# Design review: a minibinder against a RimI-like acetylase

The target is the ribosomal protein S18 acetylase RimI-like enzyme from Pseudomonadota.

Target sequence: MDLTHRLGHRPLTPDDLDLVCRHRAAMFHESGRPEDAIASMAAPFRDWLAPRLADGRYFGFVLEDADDAAVAGIGLMEIDWPPHPAHPGESRRGYVLNVYVEPTHRRRGLARRLMDLAEAEFRRRGVAYAILHATAAGRPLYEQAGWAPTTEMAKALT

Starting binder sequence: SEEESEEFEREVELAKELADKYDDPDDFTDELERRLKEAGVSEARIDALAEMFYYIRAEAKDKEEAKEKMDELEKRVLSR

Predicted structure:
Amino acid sequence: MDLTHRLGHRPLTPDDLDLVCRHRAAMFHESGRPEDAIASMAAPFRDWLAPRLADGRYFGFVLEDADDAAVAGIGLMEIDWPPHPAHPGESRRGYVLNVYVEPTHRRRGLARRLMDLAEAEFRRRGVAYAILHATAAGRPLYEQAGWAPTTEMAKALT
Amino acid sequence: SEEESEEFEREVELAKELADKYDDPDDFTDELERRLKEAGVSEARIDALAEMFYYIRAEAKDKEEAKEKMDELEKRVLSR
């Protein structure tokens, strides 16, 4: 196994459609979401994702091992948002989603590398403010990287 | 809480001890995982701690810089 801090990275391409779908399902499974809800999401997510990968509205990175096998990934978007005191001159926020590291490659700083790549890319695009929805297990990692909790509230309407 | 702060302080001191003993980030993290498991730390917390400390150890130029960064992290976390 290669030393994990030596892994290469590359941007997502439309050929990564199946990979991103797998990462999202795996992420939700491990966070404790019901399997039937994850299964019900699969086709709608794929249909939603395909055009967005094709036109670049969904972007991100993959980390690869020495055999060019994907071992970790991260999704990024810019989402429409009214100007807000956190980003007064911007009508958008960066959004991080589908952060996933294969079990065999965990505990080796790969999630942090993906977050660093994400932040650098948002800065390159001039994005002023970014959000994500952390699992309980992931929260310390995001806080170490400088992310902070906010006041978001959620309610199921069904 | 004061209990959570004391737990984190112990985890940082362990990470600093292991940074002295292991130059290779993989060896450092393998031992960290083993010691945290022995102390009864949950797998989810071990995942988070190992990720944080691996990154520090791997990115630092030497063990002294690694320990300095671990102290900085501790101060930042405990001041919140």

All structures and changes in binding described here are computational predictions, unconfirmed by measurement.

## 1. Y55W

Y55W leaves predicted affinity about the same, so the starting design remains the current lead. On binder helix 3, Tyr55 packs against target Arg112 and hydrogen-bonds to Asp116. Tryptophan loses that bond but adds contact with target Arg113, while binder Arg80 gains a salt bridge to Glu143. These changes may cancel out.

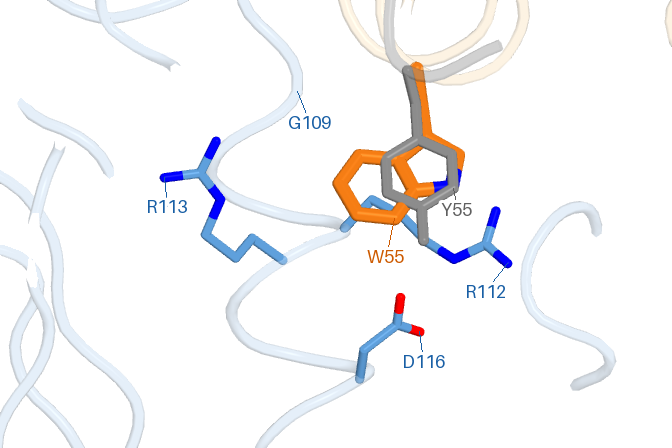
Y55W beside target Arg112, Arg113 and Asp116, with the old side chain gray, the new one orange and target residues blue. In every panel, a dashed line is a polar contact in that particular model; some don't hold up in repeat predictions, and the text doesn't count them.

## 2. E33K

E33K is strongly disfavored by the calculation and is dropped. Glu33, on binder helix 2, forms salt bridges with target Arg107 and Arg108. The lysine variant cannot be placed reliably, so its contacts are unknown, but repulsion from the two arginines is a likely cause.

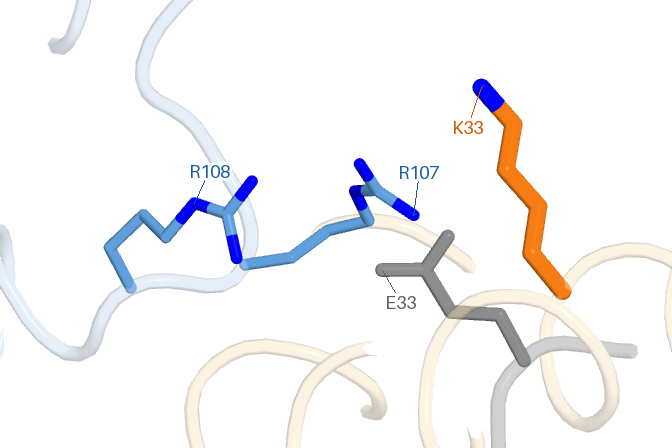
E33K with target Arg107 and Arg108.

## 3. E51I

E51I is expected to reduce affinity greatly and is not kept. From binder helix 3, Glu51 hydrogen-bonds to the target backbone from Arg107 through Ala111, where a loop enters a helix. No trustworthy binding geometry emerges for the variant, plausibly because an isoleucine side chain cannot accept hydrogen bonds.

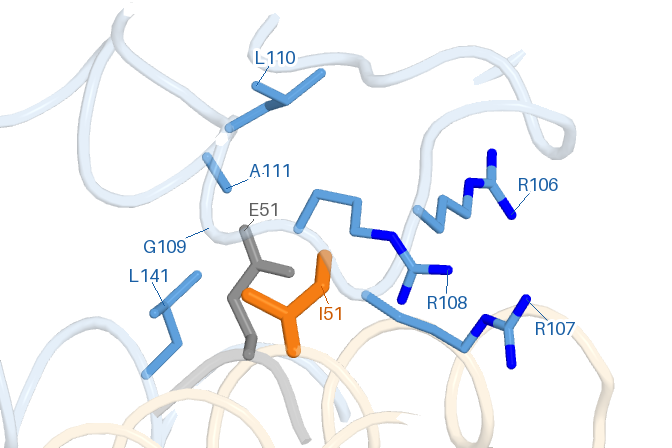
E51I beside the target segment from Arg106 to Ala111.

## 4. M52A

The calculation favors M52A, which becomes the current lead. Binder Met52 rests against target Pro140 and Gln144, with a backbone hydrogen bond to the latter; alanine keeps only the Gln144 packing. Nearby, binder Asp47 gains a salt bridge to target Arg106, and binder Ala48 and Leu49 meet Gly138 and Pro140, respectively. Removing bulk may let helix 3 settle better.

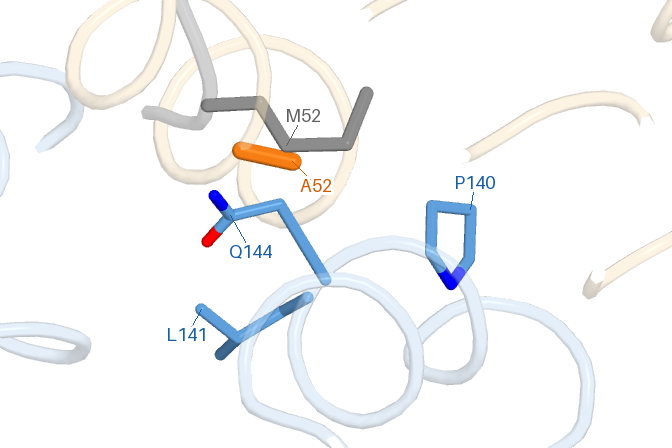
M52A with target Pro140, Leu141 and Gln144.

## 5. A48Q

A48Q is expected to reduce affinity, so alanine stays. Binder Ala48 sits against target Gly138, whereas glutamine contacts Pro140 instead. Despite new contacts with target His5, the binder loses others, including the recent gains at Asp47 and Leu49, suggesting that the longer side chain displaces the helix.

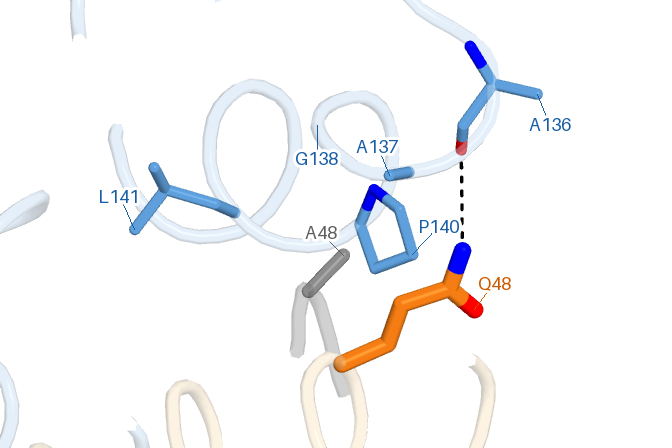
A48Q near target Ala137, Gly138 and Pro140.

## 6. R45Y and A48S

Together, R45Y and A48S are expected to enhance affinity, and both are carried forward. Binder Arg45 only grazes the target, while tyrosine lies against its Ala137 and Pro140. Binder Ser48 keeps the Gly138 contact, adds Pro140 and hydrogen-bonds to the target backbone at Ala137, Gly138 and Leu141. The ring packing, the small hydroxyl group or both could account for the gain.

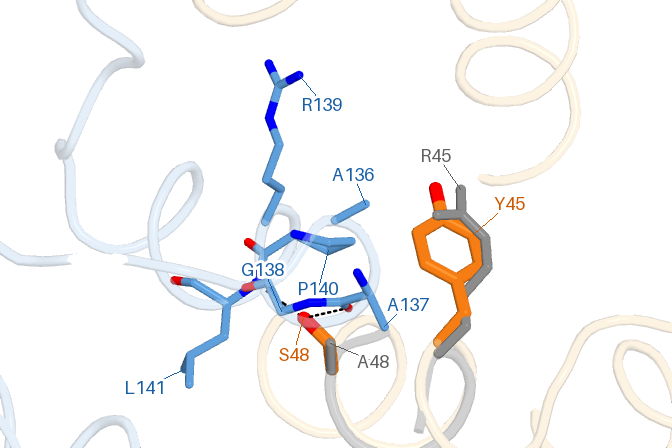
R45Y and A48S along target Ala136 to Leu141.

## 7. E33D and L73H

Combining E33D with L73H makes little predicted difference, and the current lead stands. The shorter binder Asp33 keeps the salt bridge to target Arg107 but loses the one to Arg108. On helix 4, His73 adds target Glu143 to leucine's contact with Gln144, while binder Arg76 loses its bond to the Glu143 backbone. The effects may be small or offsetting.

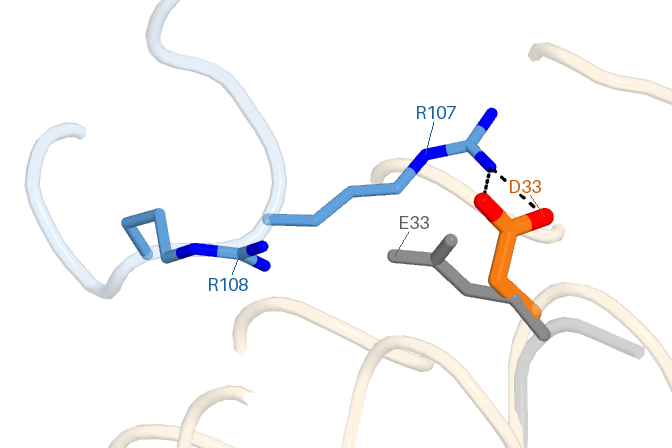
E33D beside target Arg107 and Arg108.

## 8. E51D

E51D is favored by the calculation and joins the current lead. Binder Glu51 bonds to the target backbone at Arg107, Gly109 and Leu110; aspartate bonds at Gly109, Leu110 and Arg112. The first turn of a helix offers free backbone NH groups and a partial positive charge, and the shorter acid may cap this one more neatly.

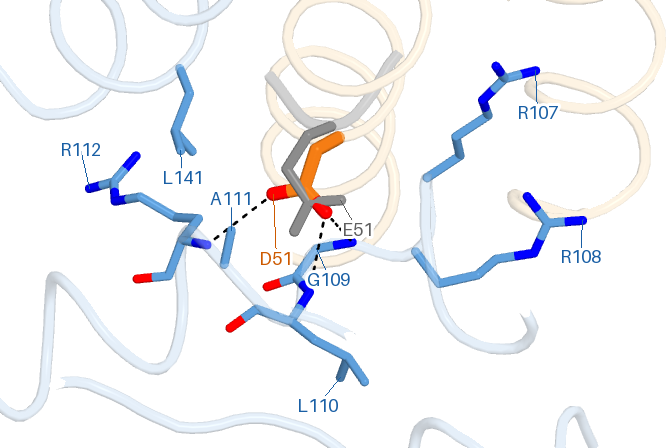
E51D with target Gly109, Leu110, Ala111 and Arg112.

## 9. T29V

Predicted affinity is essentially unchanged by T29V, which is not adopted here. Binder Thr29 touches target Arg107 and Arg108, while the similarly sized valine touches only Arg108. Neither the hydroxyl nor the extra contact appears important.

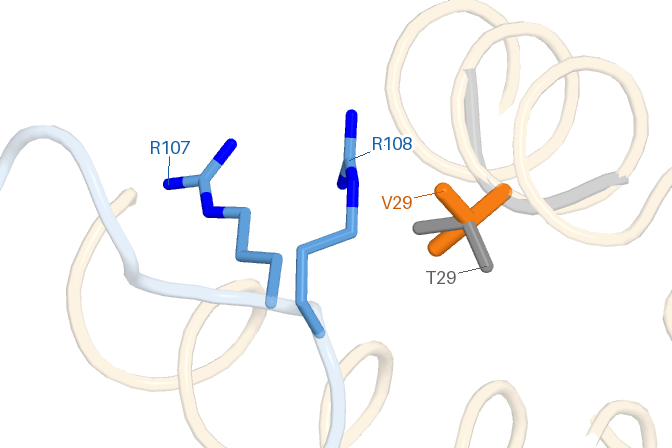
T29V next to target Arg107 and Arg108.

## 10. D47A

D47A is expected to reduce affinity sharply and is discarded. Binder Asp47 forms salt bridges with target Arg106 and Arg107, whereas alanine merely rests against Arg107. Binder Glu33 also loses its bridge to Arg108. Leaving this basic loop with fewer charge partners probably explains the penalty.

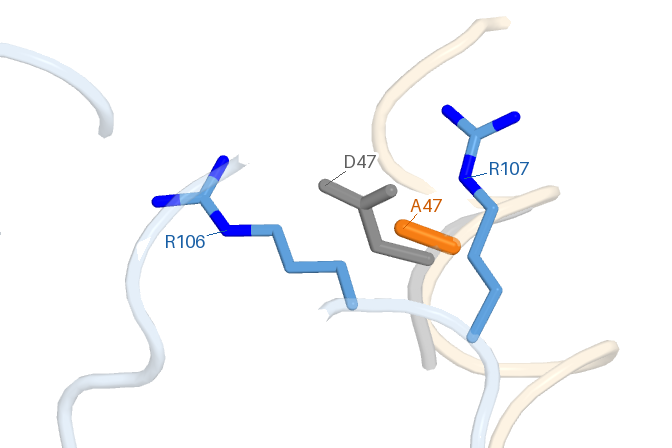
D47A with target Arg106 and Arg107.

## 11. Y45Q and A58H

The calculation disfavors Y45Q with A58H, and neither is kept. Binder Gln45 retains tyrosine's contact with target Ala137 but loses Pro140. Binder His58 reaches target Asp2, where alanine has no stable partner. Losing the ring against proline is a plausible cost, though the two mutations cannot be separated.

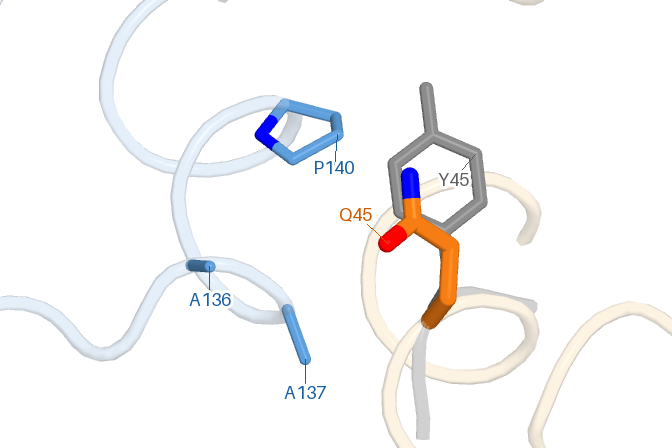
Y45Q near target Ala136, Ala137 and Pro140.

## 12. E33M and I46V

The variant carrying E33M and I46V is heavily disfavored by the calculation and is set aside. Binder Met33 still touches target Arg107 but forms neither of glutamate's salt bridges. Shortening binder Ile46 to valine removes its steady contact with Arg107, and binder Glu43 loses its backbone bond to that arginine. Either mutation could be responsible.

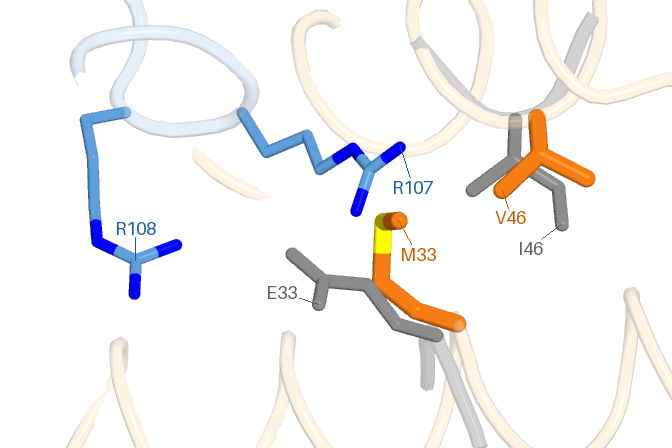
E33M and I46V around target Arg107 and Arg108.

## 13. A44D and I56L

A44D plus I56L is expected to reduce affinity, leaving the current lead in place. Binder Asp44 presses against target Ala137, which alanine only brushes, and binder residue 56 contacts Gln144 either way. Binder Ala52 gains a backbone bond to target Gln144, while binder Arg80 loses contact with Trp147 and Ala148. These contacts do not clearly explain the result.

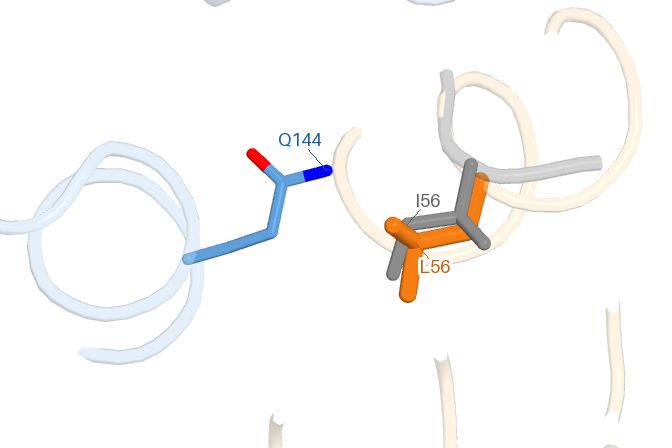
I56L beside target Gln144.

## 14. Y45E and S48A

Y45E with S48A is disfavored by the calculation and is not retained. Both binder positions lose contact with target Pro140, and alanine cannot make serine's hydrogen bond to the Ala137 backbone. This supports the value of Tyr45 and Ser48 as a pair without showing which matters more.

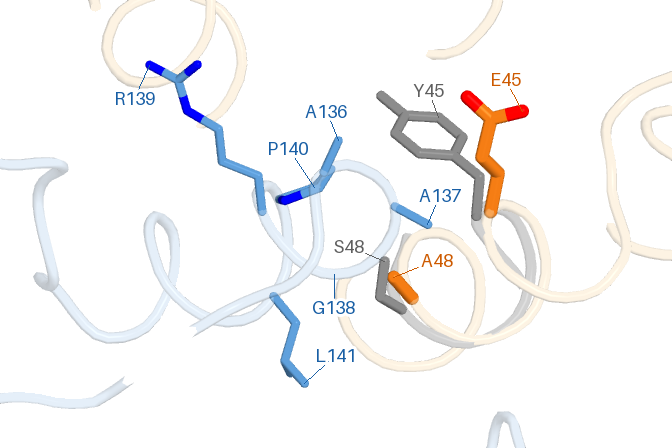
Y45E and S48A with target Ala137, Gly138 and Pro140.

## 15. T29V and L73W

T29V and L73W are together expected to enhance affinity, and both enter the current lead. Binder Trp73 spans target Pro140 and Gln144, where leucine reaches only Gln144. Binder Val29 again gives up target Arg107, and binder Asp51 gains a bond to the Ala111 backbone. Because T29V alone is neutral on the same background, the broad tryptophan ring probably supplies the gain.

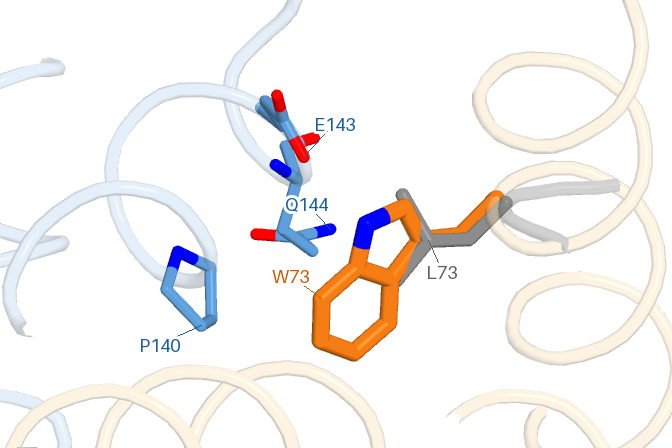
L73W with target Pro140, Glu143 and Gln144.

## 16. E33D and I46N

For E33D with I46N, a large reduction in affinity is expected, so both are dropped. Binder Asp33 loses the bridge to target Arg108, and Asn46 scarcely reaches Arg107, against which isoleucine packs. Binder Glu43 again loses its backbone bond to Arg107. E33D is tolerated in variant 7, albeit on another background, which points to I46N as the likelier cause.

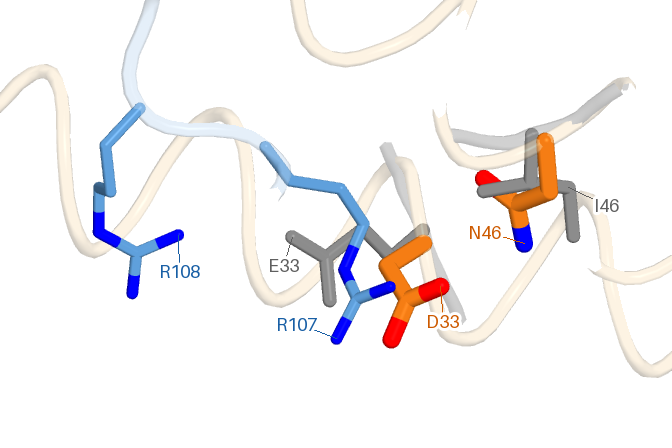
E33D and I46N beside target Arg107 and Arg108.

## 17. E33Q

E33Q is about neutral in the calculation, and the current lead keeps glutamate. Binder Gln33 replaces both salt bridges with a hydrogen bond to target Arg107, while binder Tyr45 gains contacts with Ala136. A negative charge at position 33 therefore seems dispensable, although the Tyr45 contacts may compensate.

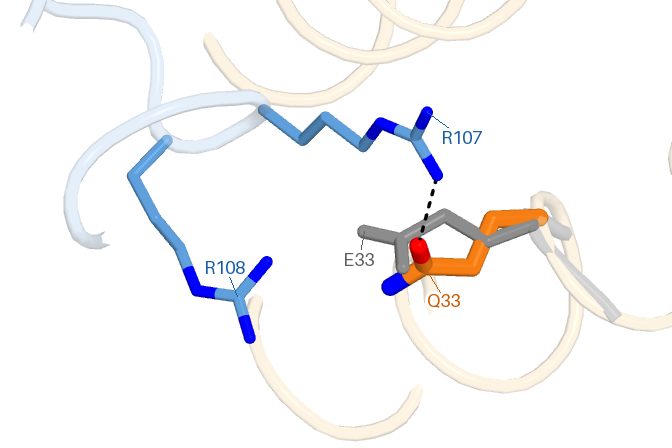
E33Q with target Arg107 and Arg108.

## What this target wants from a binder

The best design overall is variant 15, which carries T29V, R45Y, A48S, E51D, M52A and L73W. The calculation favors it by a wide margin over the start and models its interface with confidence.

Final binder sequence: SEEESEEFEREVELAKELADKYDDPDDFVDELERRLKEAGVSEAYIDSLADAFYYIRAEAKDKEEAKEKMDEWEKRVLSR

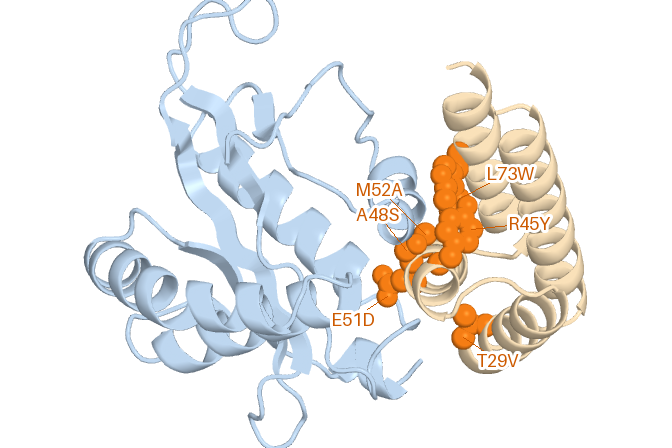
The final complex, with the target pale blue, the binder pale orange and side chains that differ from the start as orange spheres.

The predictions favor acidic partners for the target's loop from Arg106 to Arg108. Binder Asp47 has the clearest support, while Asp26, Asp30 and Glu43 form salt bridges whose value is untested. Binder position 33 accepts glutamate, glutamine and apparently aspartate. Ile46 seems to provide important packing against target Arg107, although it is only ever changed alongside position 33. At binder position 51, the preference is for a carboxylate, especially aspartate, to cap the target helix beginning at Leu110.

Along target Ala137 to Gln144, the predictions favor small binder residues at 48 and 52, flanked by aromatic rings at 45 and 73. The evidence is direct for Ala52, inferred for Trp73 and joint for Tyr45 and Ser48. Binder positions 29 and 55 tolerate the conservative swaps tried.

In the binder, the predictions argue against a positive charge at 33, nonpolar replacements for the acids at 47 and 51, long side chains at 48 and 52, and probably a smaller or polar residue at 46.